# Fitting a minibinder to a DUF3791 domain-containing protein

How does a small protein cover a surface that is part oily and part polar? This largely helical site mixes leucines and valines with glutamines, serines and charged residues. A binder must shield the nonpolar atoms from water without stranding polar groups that need partners.

The target is a DUF3791 domain-containing protein from Bacteroidales, possibly just one domain of it.

Target sequence: MSRDKYNMLQYTVALVSEFSAHFGISQQQALNYLVRFKGLAHLEEFYNILHTHSFNDSIDALAKVCRNNGGRL

Starting binder, 93 residues: MVDFDEVWDEVSEIMKSDDFPAIEKELYPDLHEKTKNVSPEDLRRAFEENRDVIREFVRVLFDLIREDASDLDEALELIVRAVFAYLALLLRR

Backbone model:
């Protein structure tokens, strides 16, 4: 099993959960929002940078990307 | 070539399996320890109640590993571990 892929998937799960807590929404709502407004696509592209930042910094980056793609959070 | 529908079908079968309690404990001893007041049936129920959302999450996870994953068993292990983590976090909230 690739350790890099394991770490990336586990980070993605953790980030979705932290995003939901940050905005006070359900984990399901956070996932749907991040998919719809390209937050998870951004995470895939910039994982190598994002995972070295705090969750709060990464959440702010994802929220900014989502707002640029029509999201309201 | 690993196909999303194959992965999703296998994730679904794992969650329905009579072996699910043993599989969950083997794959996720740390999360199992942290969720020991949560039964395997609670995890299965959470999966079924959120099936559509989890299916879309599995699609995202599959896309994240697709280019490097040429082995169904590797893809399944990575994704099942992520689904269990998602469910464990969901049940703690």
């Amino acid at each position: 099993m690739s350790r890099d892929k394991y770490n990336m998937l586990q980070y993605t799960v953790a980030l979705v959960s932290e995003f939901s807590a940050h905005f006070g929404i359900s984990q399901q709502q956070a996932l749907n929002y991040l998919v719809r407004f390209k937050g998870l696509a951004h995470l895939e592209e910039f994982y190598n940078i994002l995972h070295t930042h705090s969750f709060n910094d990464s959440i702010d980056a994802l929220a900014k990307v989502c707002r640029n793609n029509g999201g309201r959070l | 070539m690993v196909d999303f529908d194959e992965v999703w079908d296998e994730v679904s079968e794992i969650m329905k399996s009579d072996d699910f309690p043993a599989i969950e404990k083997e794959l996720y001893p740390d999360l199992h320890e942290k969720t020991k007041n949560v039964s395997p049936e609670d995890l299965r129920r959470a999966f079924e109640e959120n099936r559509d959302v989890i299916r879309e999450f599995v699609r995202v996870l599959f896309d994240l590993i697709r280019e490097d994953a040429s082995d169904l068993d590797e893809a399944l292990e990575l994704i099942v571990r992520a689904v269990f983590a998602y469910l464990a976090l969901l049940l703690r909230r």

All structures and outcomes here are computed predictions, untested by experiment. The starting binder meets the target mainly through helices 4 and 5. Each mutant is made from the running best and compared with it. Residues belong to the binder unless marked as the target's.

## Mutant 1

Is predicted binding preserved, improved or reduced following I65F/E74K? Greatly reduced, so the starting design stays.

I65, on helix 4, rests against target K5 and L9, while E74, on helix 5, hydrogen-bonds to the backbone of target S2. The mutant cannot be placed reliably on the target. An aromatic ring may crowd the first spot, and lysine cannot accept a hydrogen bond as glutamate does. Either mutation could be responsible.

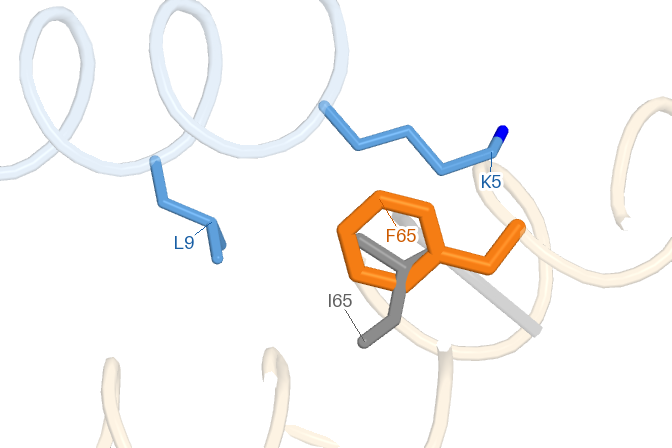
Binder mutation I65F beside target K5 and L9, with the old side chain gray, the new one orange and target residues blue. In every panel, a dashed line is a polar contact in that particular model; the description keeps to bonds found in a majority of the models.

## Mutant 2

Does the model say that N50A favours binding or disfavours it? It strongly disfavours it, and N50 stays.

The helix 4 asparagine hydrogen-bonds to target Q28. Alanine has no side-chain donor or acceptor, and no dependable complex emerges. Since the mutation stands alone, this amide pairing plausibly helps position the binder.

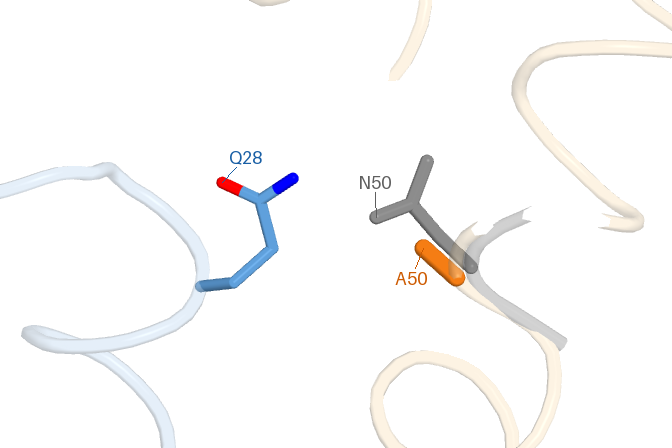
N50A near target Q28, with the mutant overlaid on the earlier design's pose.

## Mutant 3

Does R81K make a better or a worse predicted binder? Neither; it stays comparable and is not kept.

R81, on helix 5, lies against target M1 and Y6. Lysine keeps the Y6 contact but loses M1, as does nearby L78. Arginine's particular charged head seems dispensable here.

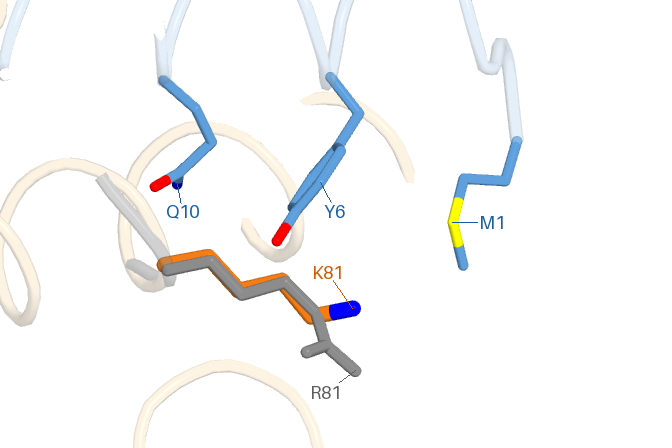
R81K with target M1, Y6 and Q10.

## Mutant 4

Does F57Y/L90M clear the bar of binding at least as well as the running best? No, it is predicted to fall far short and is dropped.

F57, on helix 4, nestles among target T12, V13 and L31, and L90, on helix 5, leans on target Q28. The mutant's placement is uncertain. Tyrosine may push a hydroxyl into largely nonpolar surroundings, but methionine also reshapes position 90, so the effects cannot be separated.

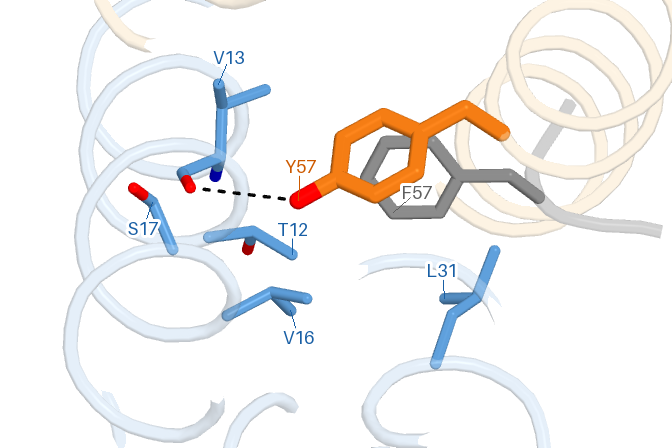
F57Y among target T12, V13, V16, S17 and L31.

## Mutant 5

Does Y28N/L90F weaken or strengthen modelled binding? Neither; it is steady, and the starting design remains.

At loop position 28, tyrosine and asparagine both merely graze target Y6 and Q10. F90 reaches target Q27 as well as Q28, while V53 loses contact with target Q28. There appears to be room for a ring at 90, with no net benefit in this pairing.

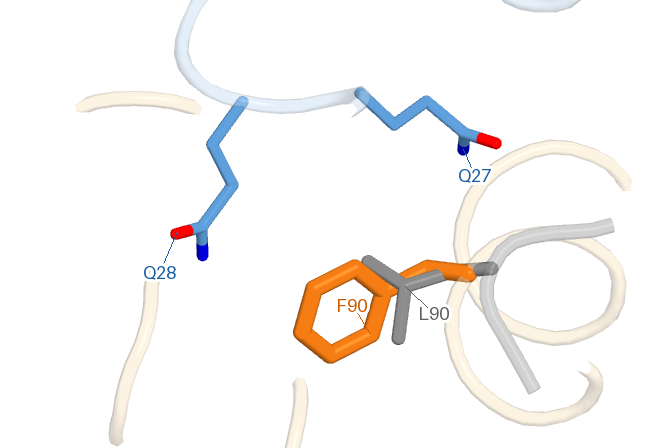
L90F beside target Q27 and Q28.

## Mutant 6

Is computed binding preserved, improved or reduced by L64Y/Y86F? Sharply reduced, and neither mutation is kept.

L64, on helix 4, fits against target L9, T12 and E44. Y86, on helix 5, contacts target Q27 and L31 and makes a backbone hydrogen bond with Q27. The model finds no convincing arrangement for the mutant. Phenylalanine preserves the ring and backbone at 86, so a rigid, bulky tyrosine at 64 is the likelier problem, though it is not tested alone.

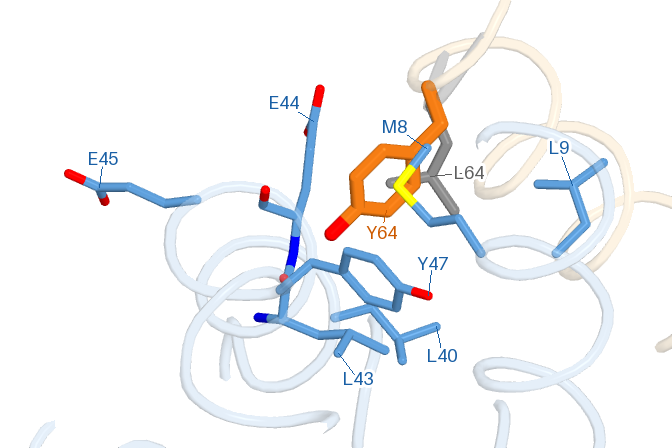
L64Y overlaid on the earlier pose, with target M8, L9, L40, L43, E44, E45 and Y47.

## Mutant 7

Is F57R expected to favour binding or disfavour it? It disfavours it heavily, so F57 stays.

Arginine replaces the ring that covers target T12, V13 and L31, and the complex is no longer well defined. Burying a charge costs its favourable interactions with water, and these residues offer no opposite charge in return. This patch probably needs a nonpolar partner.

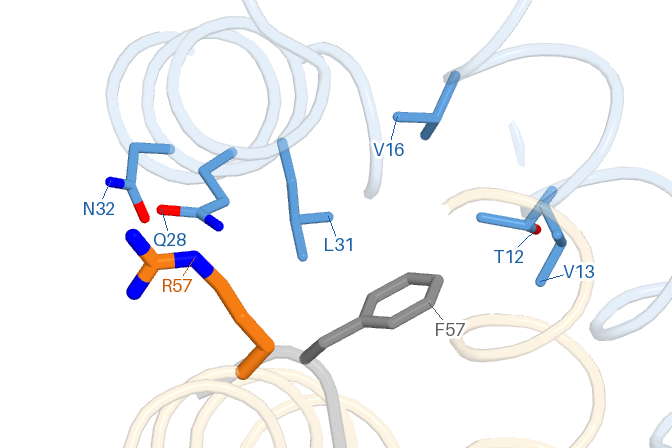
F57R with target T12, V13, V16, Q28, L31 and N32.

## Mutant 8

Would Y86G give a better or a worse binder? A much worse one, by prediction, and it is discarded.

Glycine removes the side chain lying against target Q27 and L31, and no trustworthy binding geometry remains. It probably leaves a gap, and its flexibility may also loosen helix 5.

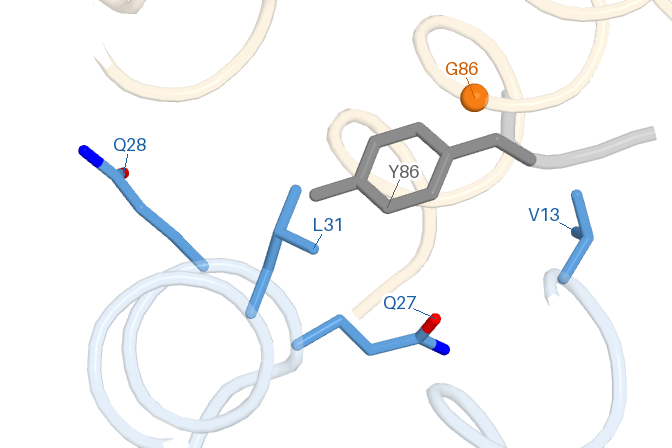
Y86G near target V13, Q27, Q28 and L31.

## Mutant 9

Is Y28P predicted to bind at least as well as the running best? Yes, and it surpasses it, becoming the new running best.

Where tyrosine only skims target Y6 and Q10, proline settles against Y6. Proline rings often pair well with aromatic faces, and the restricted backbone may also steady this loop.

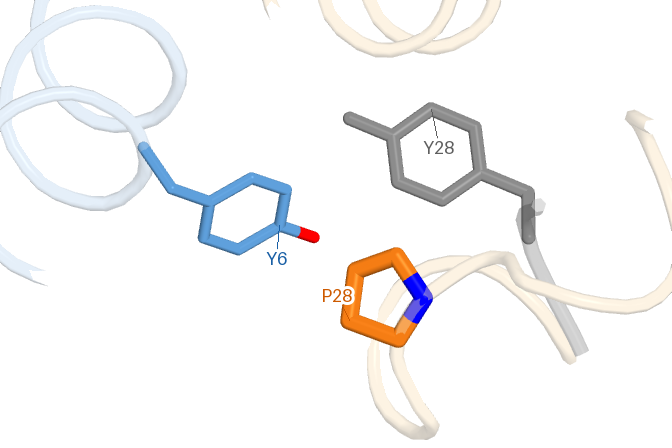
Y28P beside target Y6, with the old binder overlaid on the new pose.

## Mutant 10

Does D68E/L78I weaken or strengthen predicted binding? It weakens it greatly, so the Y28P design stands.

D68, on helix 4, forms a salt bridge with target K5, and L78, on helix 5, fits among target M1, K5 and Y6. The mutant has no credible placement, although both mutations look conservative. Glutamate's extra length may misplace the charge, or isoleucine's branch near the backbone may spoil the fit.

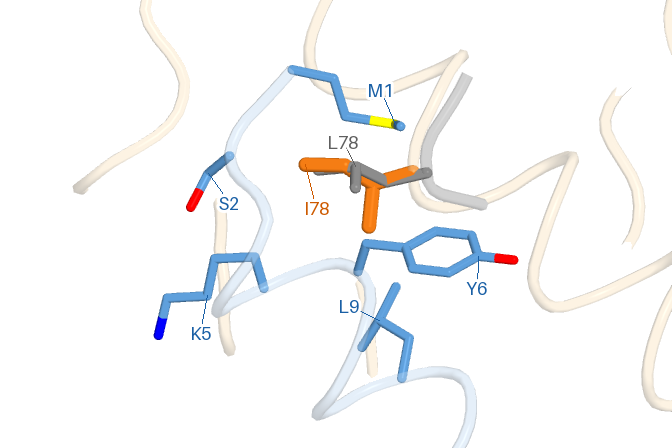
L78I overlaid on the earlier pose, with target M1, S2, K5, Y6 and L9.

## Mutant 11

Is modelled binding preserved, improved or reduced following L64M? Improved, and M64 joins P28 in the running best.

Leucine by now contacts target M8, L9 and E44. Methionine keeps these and adds a backbone hydrogen bond with target K5, while distant R93 gains one to the backbone of target S17. A slender, flexible side chain may let the helices settle together more comfortably.

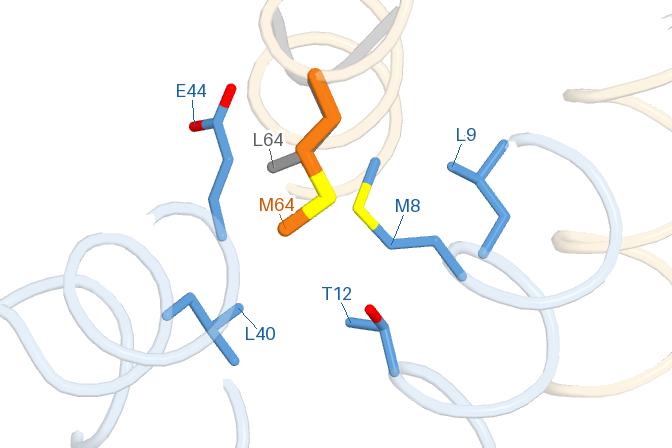
L64M with target M8, L9, T12, L40 and E44.

## Mutant 12

Does V60S favour or disfavour computed binding? Neither, it seems, and V60 is retained.

Valine, on helix 4, meets target V35 and L40, which the smaller, polar serine hardly reaches. L89 also loses target S17. However, M64 gains contact with target L40, perhaps compensating.

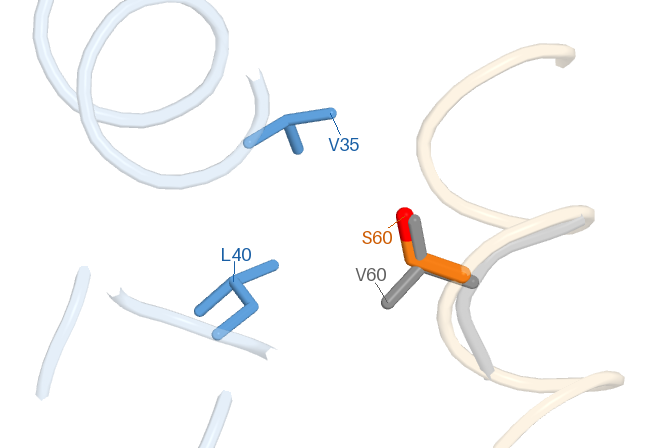
V60S near target V35 and L40.

## Mutant 13

Does R81F/R93Q yield a better or a worse predicted binder? A better one, and both mutations carry forward.

F81 keeps arginine's contact with target Y6 and its backbone hydrogen bond with target Q10, and adds target M1. Methionine and tyrosine are natural neighbours for an aromatic ring. At the binder's end, Q93 trades hydrogen bonds to target S17 for bonds to target S20 and Q27, which suit an amide that both donates and accepts.

Elsewhere, D30 now touches and hydrogen-bonds to target Y6, V53 gains target Q28, and M64 loses its bond with target K5. Neither mutation can claim the improvement alone.

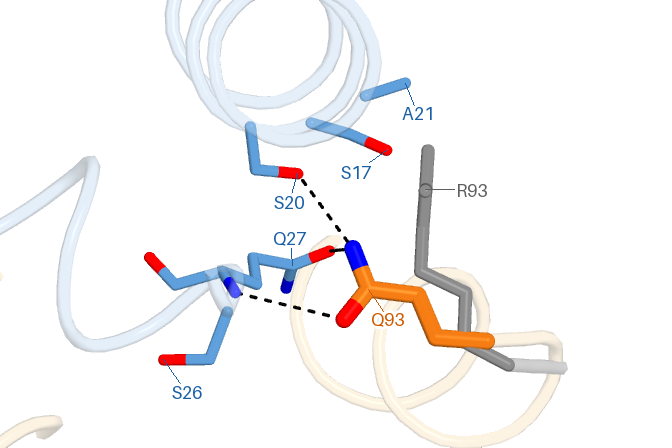
R93Q with target S17, S20, A21, S26 and Q27.

## Mutant 14

Does L27A/E56L meet the standard of the running best? Yes, it is predicted to exceed it, and both mutations are kept.

Loop position 27 makes no consistent target contact before or after. On helix 4, E56 makes none either, but L56 reaches target V35, while A82 loses target L9. The new nonpolar pairing is a plausible explanation, though alanine could help indirectly through the loop.

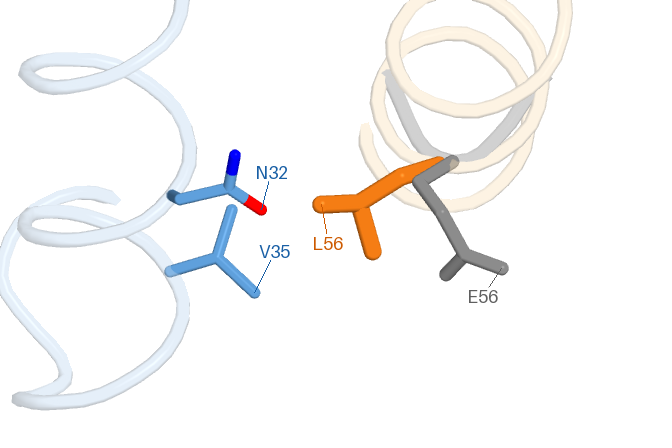
E56L beside target N32 and V35.

## Mutant 15

Is F57L/Y86F expected to weaken or strengthen binding? Neither; it holds steady, and the running best is unchanged.

L57 keeps target L31 but gives up target T12 and V13. F86 retains tyrosine's contacts, including the backbone hydrogen bond, and adds target V13. Around them, L56 gains target L31 as V53 loses it, A85 loses target V13, and L90 loses target Q27.

The nonpolar side chains seem to share out the surface differently. The hydroxyl at 86 is dispensable in this setting, which adds to the suspicion on L64Y in mutant 6.

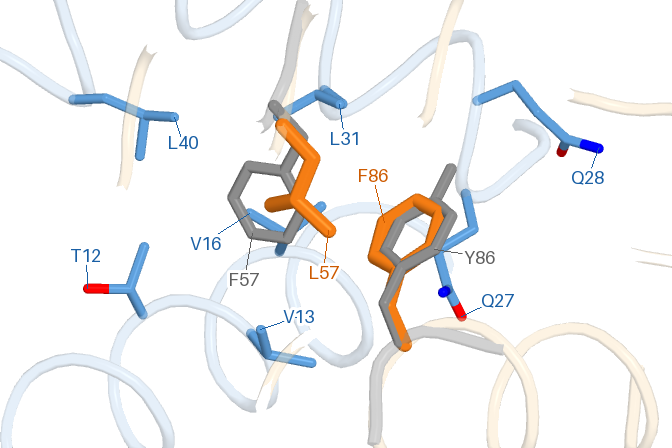
F57L/Y86F with target T12, V13, V16, Q27, Q28, L31 and L40.

## Mutant 16

Is predicted binding preserved, improved or reduced following L90I? Greatly reduced, so L90 stays.

Leucine lies against target Q27 and Q28, whereas isoleucine only brushes Q27. Y86 also loses target L31 and its bond with target Q27, and L56 loses target V35. Since the larger phenylalanine is tolerated in mutant 5, branching next to the backbone is a likelier difficulty than size.

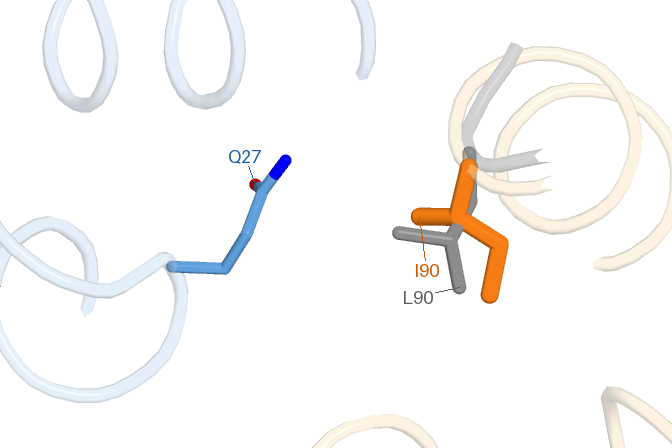
L90I near target Q27, with the old binder overlaid on the new pose.

## The overall best design

Mutant 14 is the best, carrying L27A/Y28P/E56L/L64M/R81F/R93Q. Its interface is modelled with confidence, and its predicted binding is far better than the starting design's.

Final sequence: MVDFDEVWDEVSEIMKSDDFPAIEKEAPPDLHEKTKNVSPEDLRRAFEENRDVIRLFVRVLFDMIREDASDLDEALELIVFAVFAYLALLLRQ

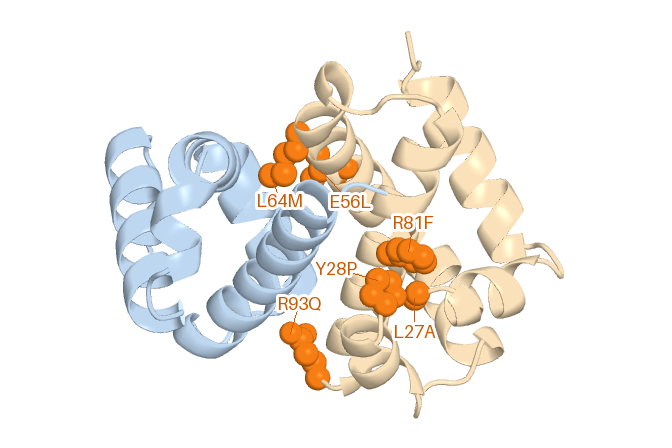
The final complex, with the target pale blue, the binder pale orange and side chains that differ from the start as orange spheres.

## What this target wants

The predictions favour a nonpolar stripe on helix 4. V53, L56 and F57 together cover target T12, V13, L31 and V35, while L61, M64 and I65 surround target L9. Position 57 takes phenylalanine, or leucine alongside F86, and position 64 suits flexible methionine. Position 60 tolerates serine.

Around target M1 and Y6, the favoured design uses P28, L78 and F81, with D30 as a hydrogen-bond partner. Near target Q27 and Q28, it uses an aromatic ring at 86, leucine at 90 and amides at 50 and 93.

The predictions argue against arginine at 57, alanine at 50, glycine at 86 and isoleucine at 90. Tyrosine at 57 or 64, M90, F65, K74, E68 and I78 also deserve caution, although each fares badly only as half of a pair.